# Shaping an antibody against a Streptomyces oxidoreductase-like protein

The target is a Gfo/Idh/MocA-like oxidoreductase C-terminal domain-containing protein from Streptomyces; the sequence here may be just one domain of it.

Target sequence: MIEMMFSVRPGQGESSGFDLGDITCKGENGVAGSFGHTPDQGMMIYISVTLLLDSLRIFFSGKESAVSFTGADTSFQLDFRRDGKGVVSVSTKGELLGKSSLDDLAHAVLRPALELADGRLSDLPMRDSVRRDYISAVQDFGAAMP

The site is mostly helical. It spans target residues from H107 to L121 and from R131 to A143, along with loop residues R127, M145 and P146.

The binder is an antibody Fv, with these starting sequences: VH: QVQLQESGPGLVKPSETLSLTCTVSGFSDDNFHLHWVRQAPGKGLEWLGVITHNGRIYYNTPFTSRLTISVDTSKNQFSLKLSSVTAADTAVYYCARQYLLYLEHWGQGTLVTVSS VL: EIVLTQSPDFQSVTPKEKVTITCRASQSADVPLHWYQQKPDQSPKLLIKHASTLVSGIPSRFSGSGSGTDFTLTINSLEAEDAATYYCQQYNKGRITFGQGTKLEIK

Nothing here is measured in a laboratory: structures and effects on binding are all computed. Binder residues carry H: for the heavy chain or L: for the light chain, while target residues have no prefix. Numbering is sequential along each chain rather than by an antibody scheme. Each candidate is built on and compared with the reference, the best design so far. The first reference is the starting design, which the model cannot place reliably on the target.

## The heavy and light chain loops

Candidate 1. What do H:T52L and H:Y58V in CDR-H2 do together with L:G94M in CDR-L3?

Prediction: This candidate is predicted to bind worse, so the starting design remains the reference. The changes remove hydroxyl groups and an aromatic ring, and give a flexible glycine position a long side chain. Neither design has a trustworthy placement, so contacts cannot explain the result.

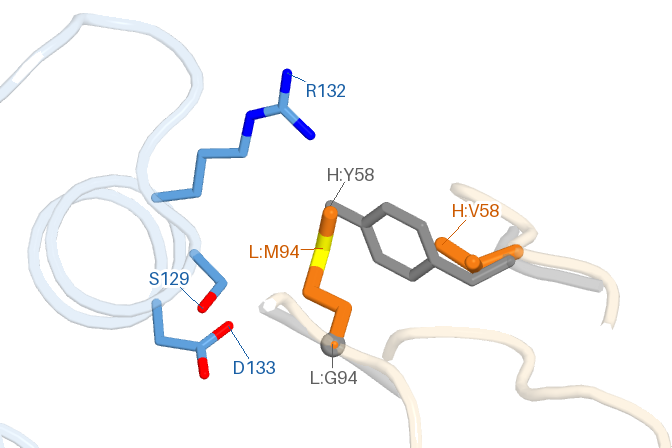
L:G94M and H:Y58V near target S129, R132 and D133, with the old binder laid onto the new pose; old side chains are gray, new ones orange and target residues blue. Here and below, any dashes link polar atoms that lie close in one sampled model; the description keeps to bonds found in a majority of the models.

Candidate 2. How does the design fare with H:R56S in CDR-H2, H:Y99R in CDR-H3 and L:D30N in CDR-L1?

Prediction: It is inferior by the score, and the changes are dropped. One loop loses a positive charge, another gains one, and the light chain loses an acid. The binder's position remains uncertain, and no single change can be blamed.

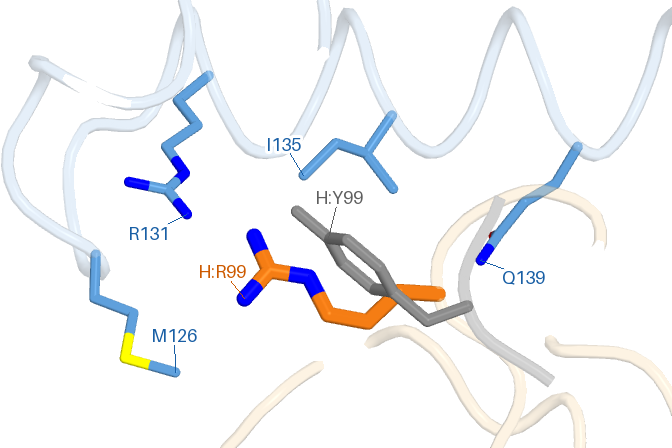
H:Y99R with target M126, R131, I135 and Q139.

Candidate 3. What follows from H:S28T and H:N31I in CDR-H1, plus L:Y91P in CDR-L3?

Prediction: The combination is predicted to be harmful and is not kept. Threonine and isoleucine branch close to the backbone, and proline restricts it, so the loops may change shape. Without a dependable pose, that is conjecture.

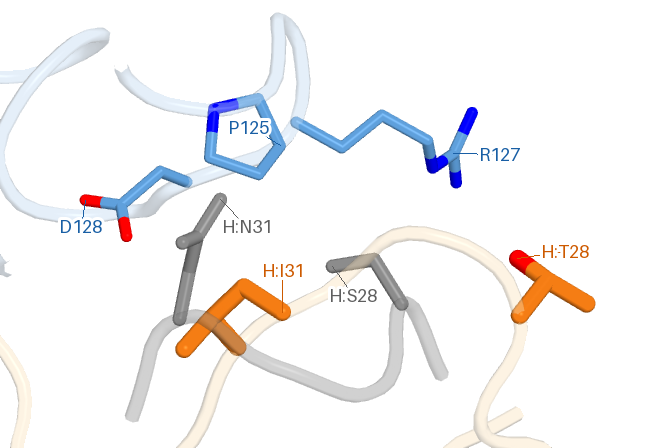
H:N31I and H:S28T near target P125, R127 and D128, with the old binder overlaid on the new pose.

Candidate 4. What does H:R56I in CDR-H2 do alone?

Prediction: The design is predicted to bind better and becomes the reference. The binder now takes a defined position, yet H:I56 makes no lasting contact with the target. Replacing a long, charged side chain with a compact hydrophobic one may help indirectly, perhaps by settling the loop. Serine here was part of the inferior candidate 2, so losing arginine may not be the whole explanation.

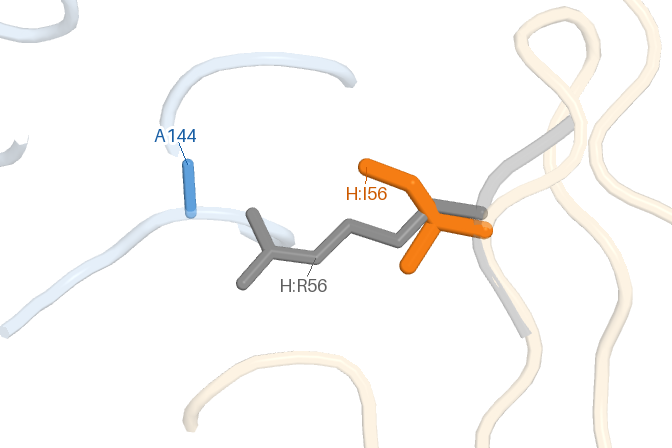
H:R56I with target A144.

## The heavy chain beside Q139 and D140

Candidate 5. With H:I56 in place, what is the effect of H:N54K in the same loop?

Prediction: It is predicted to bind far worse, and the reference stands. H:N54 just grazes target D140; with lysine, the model loses any reliable placement of the binder. Lysine beside aspartate might suggest a salt bridge, but that requires suitable geometry. The longer side chain may not fit, or the loop may depend on asparagine for its shape.

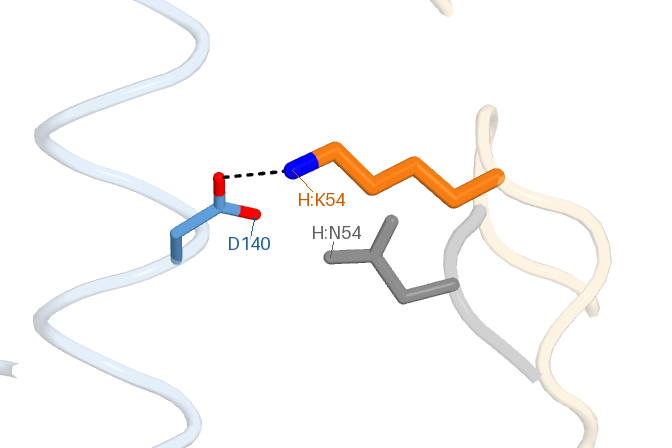
H:N54K with target D140.

Candidate 6. What about H:Q98H, at the start of CDR-H3?

Prediction: By the score this candidate is far inferior, so glutamine stays. H:Q98 only brushes target Q139, yet histidine leaves the complex without a convincing arrangement. So faint a contact hardly explains the loss; the rigid ring may disturb the base of the loop.

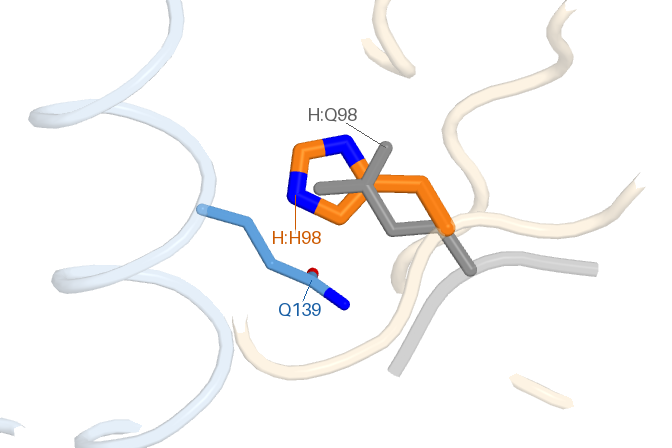
H:Q98H with target Q139.

## The surface around L110 and L114

Candidate 7. What happens with L:P32L in CDR-L1?

Prediction: This design is predicted to bind far better and is the new reference. L:P32 barely reached target L114, whereas L:L32 rests against L110, and its neighbour L:V31 gains contact with R111. Leucine reaches farther than proline and frees the backbone, which plausibly lets the loop cover this hydrophobic stretch of helix.

The gain comes despite losses elsewhere. H:Y58 gives up its hydrogen bond to the A143 backbone, L:K93 its packing against P146, and L:G94 its backbone hydrogen bond with G142.

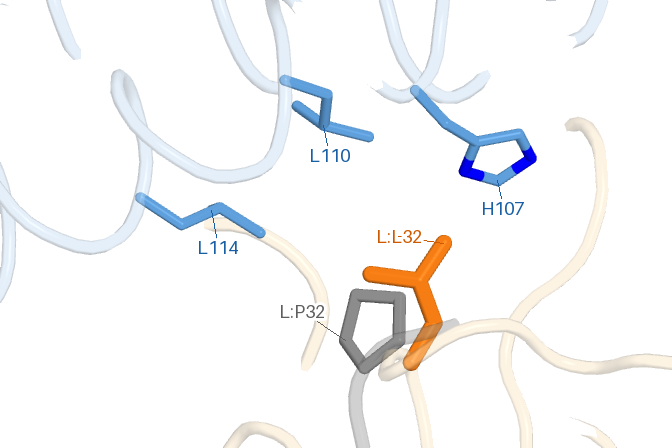
L:P32L with target H107, L110 and L114.

Candidate 8. How does the new reference respond to H:L101W in CDR-H3?

Prediction: The change is predicted to be very harmful and is discarded. H:L101 nestles among target L110, L114 and V138, while the tryptophan version has no credible pose. Both side chains are hydrophobic, so the likely problem is that the broad, rigid indole does not fit the space.

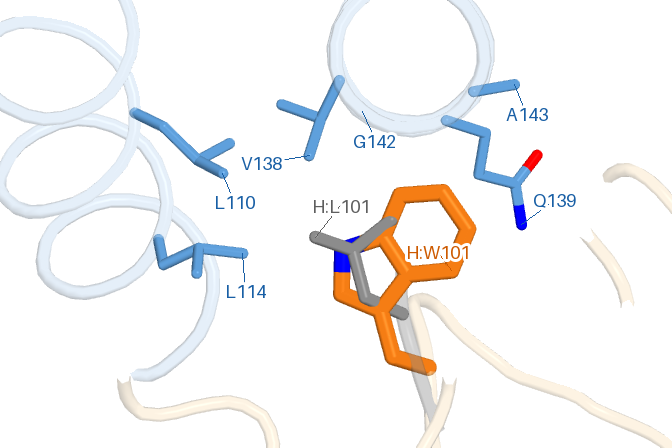
H:L101W with target L110, L114, V138, Q139, G142 and A143.

## On and around the helix from R131 to A143

Candidate 9. What does H:Y99N, also in CDR-H3, do?

Prediction: It is predicted to be harmless but brings no gain, so tyrosine is retained. H:Y99 hydrogen-bonds to target R131 and lies against I135; the smaller asparagine only skims I135 and Q139. The tyrosine's contacts therefore seem to contribute little.

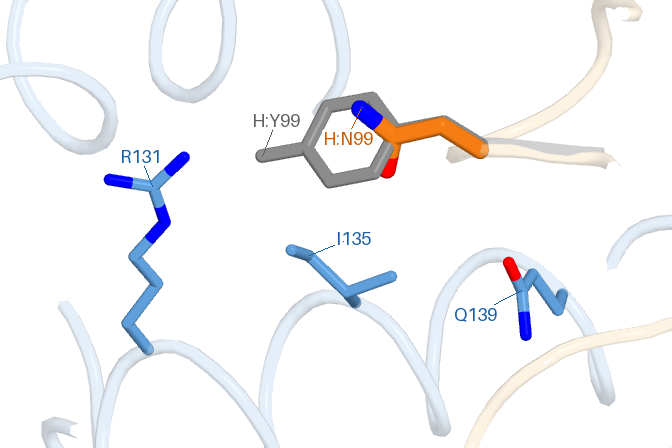
H:Y99N with target R131, I135 and Q139.

Candidate 10. What comes of H:H33W in CDR-H1?

Prediction: The candidate is about level by the score, leaving the reference unchanged. Histidine packs against target Q139, and the larger tryptophan covers A143 as well. Meanwhile, H:H53 and H:N54 lose their hydrogen bonds to D140. The added packing and lost polar contacts may roughly cancel.

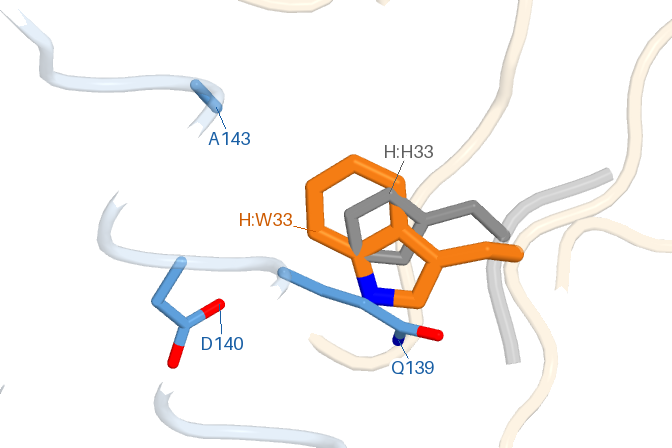
H:H33W with target Q139, D140 and A143.

Candidate 11. How do H:S28G in CDR-H1, H:L100E in CDR-H3 and L:Y91H in CDR-L3 act together?

Prediction: The design is predicted to bind far worse, and none of the changes is kept. H:L100 packed against target A117, I135 and V138, with a hydrogen bond from its backbone to Q139; glutamate holds no steady contact. L:Y91 lay on G142 and hydrogen-bonded to the A143 backbone, whereas histidine merely grazes D73. H:S28G removes a faint contact with R127.

The whole binder shifts, also separating H:N54 from D140, H:L101 from L114 and L:V31 from R111. Placing a charge against a hydrophobic patch is a plausible cause, but this candidate does not isolate it.

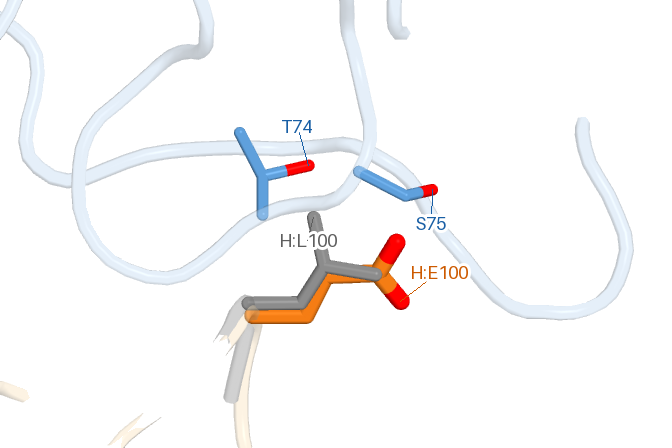
H:L100E near target T74 and S75, with the old binder overlaid on the new pose.

Candidate 12. What is the effect of L:I96V in CDR-L3?

Prediction: Binding is predicted to be about the same, and the reference keeps isoleucine. Neither side chain stays in contact with the target, which may be why trimming a carbon matters little.

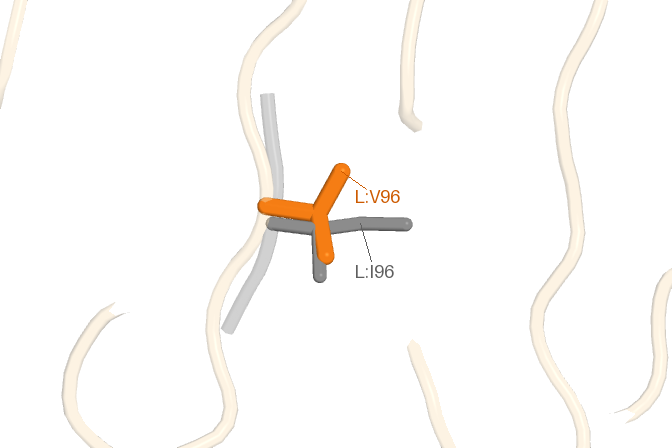
L:I96V, with no target residue close enough to be drawn.

Candidate 13. What happens when H:H33W comes with H:I57T in CDR-H2 and L:A51V in CDR-L2?

Prediction: This candidate is superior by the score, and all three changes enter the reference. Where histidine packed only against target Q139, H:W33 spreads across Q139, D140 and A143. H:Y58 gains packing against A143, and H:L101 against G142, although H:H53 and H:N54 again lose their hydrogen bonds to D140.

The other changed positions have no persistent target contact before or after. Since H:H33W alone was neutral, one or both presumably help indirectly, perhaps by adjusting how the loops sit. Their contributions cannot be separated.

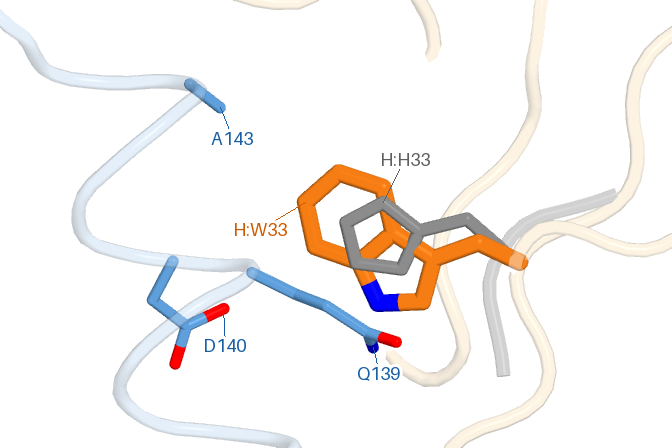
H:H33W beside target Q139, D140 and A143.

Candidate 14. What does H:L101V in CDR-H3 do to this reference?

Prediction: The design is predicted to bind worse, so leucine stays. H:L101 reaches target L110, L114, V138 and G142, but the shorter valine keeps only L114. H:L100 picks up contact with L114, while H:Y58 loses its packing on A143 and L:Y91 its hydrogen bond to that residue's backbone. Together with candidate 8, this suggests a space that valine underfills and tryptophan overfills.

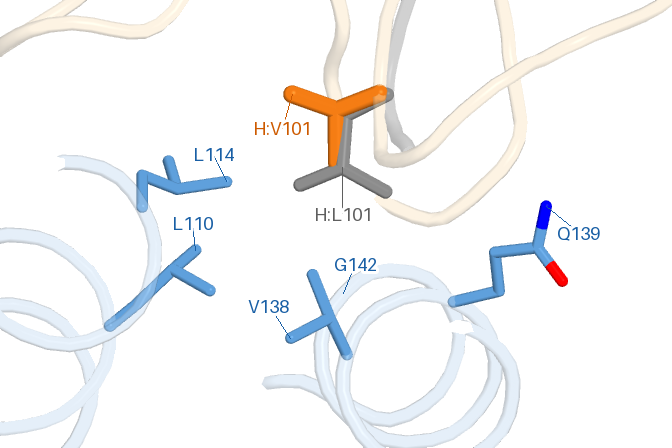
H:L101V with target L110, L114, V138, Q139 and G142.

## The whole interface

The best design is candidate 13, which carries H:H33W, H:R56I, H:I57T, L:P32L and L:A51V. It is predicted to bind far better than the start, and its interface is modelled with confidence.

Final sequences: VH: QVQLQESGPGLVKPSETLSLTCTVSGFSDDNFWLHWVRQAPGKGLEWLGVITHNGITYYNTPFTSRLTISVDTSKNQFSLKLSSVTAADTAVYYCARQYLLYLEHWGQGTLVTVSS VL: EIVLTQSPDFQSVTPKEKVTITCRASQSADVLLHWYQQKPDQSPKLLIKHVSTLVSGIPSRFSGSGSGTDFTLTINSLEAEDAATYYCQQYNKGRITFGQGTKLEIK

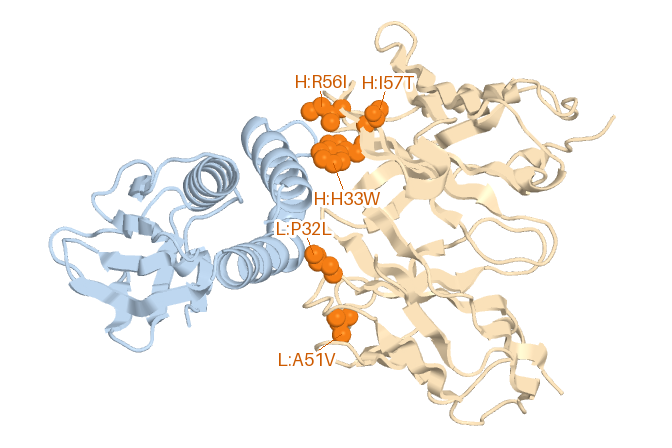
The final complex, with the target pale blue, the binder pale orange and side chains that differ from the start as orange spheres.

The predictions favor well-fitted hydrophobic side chains at the centre of this site. H:L100 covers target A117, I135 and V138; H:L101 fits among L110, L114, V138 and G142; and L:L32 meets L110. Single changes support leucine most directly at H:101 and L:32.

Aromatic residues cover the helix end from Q139 to A143, where small target side chains leave room for rings: H:W33, H:Y58 and L:Y91 all pack there. The backbones of H:N31 and H:L100 hydrogen-bond to Q139.

Around the edge, the model shows complementary polar residues, though their roles are not tested singly. L:D30 packs against H107 and forms a salt bridge with R111. Target D118 takes a salt bridge from framework residue L:K49 and a hydrogen bond from L:H50. L:K93 lies along M145 and hydrogen-bonds to the P146 backbone.

The predictions also favor isoleucine over arginine at H:56, and tolerate asparagine at H:99 and valine at L:96. They argue against tryptophan or valine at H:101, lysine at H:54, histidine at H:98 and, less certainly, a charge at H:100. Overall, they favor a leucine-sized hydrophobic centre, aromatic cover at the helix end and matching charges at the rim.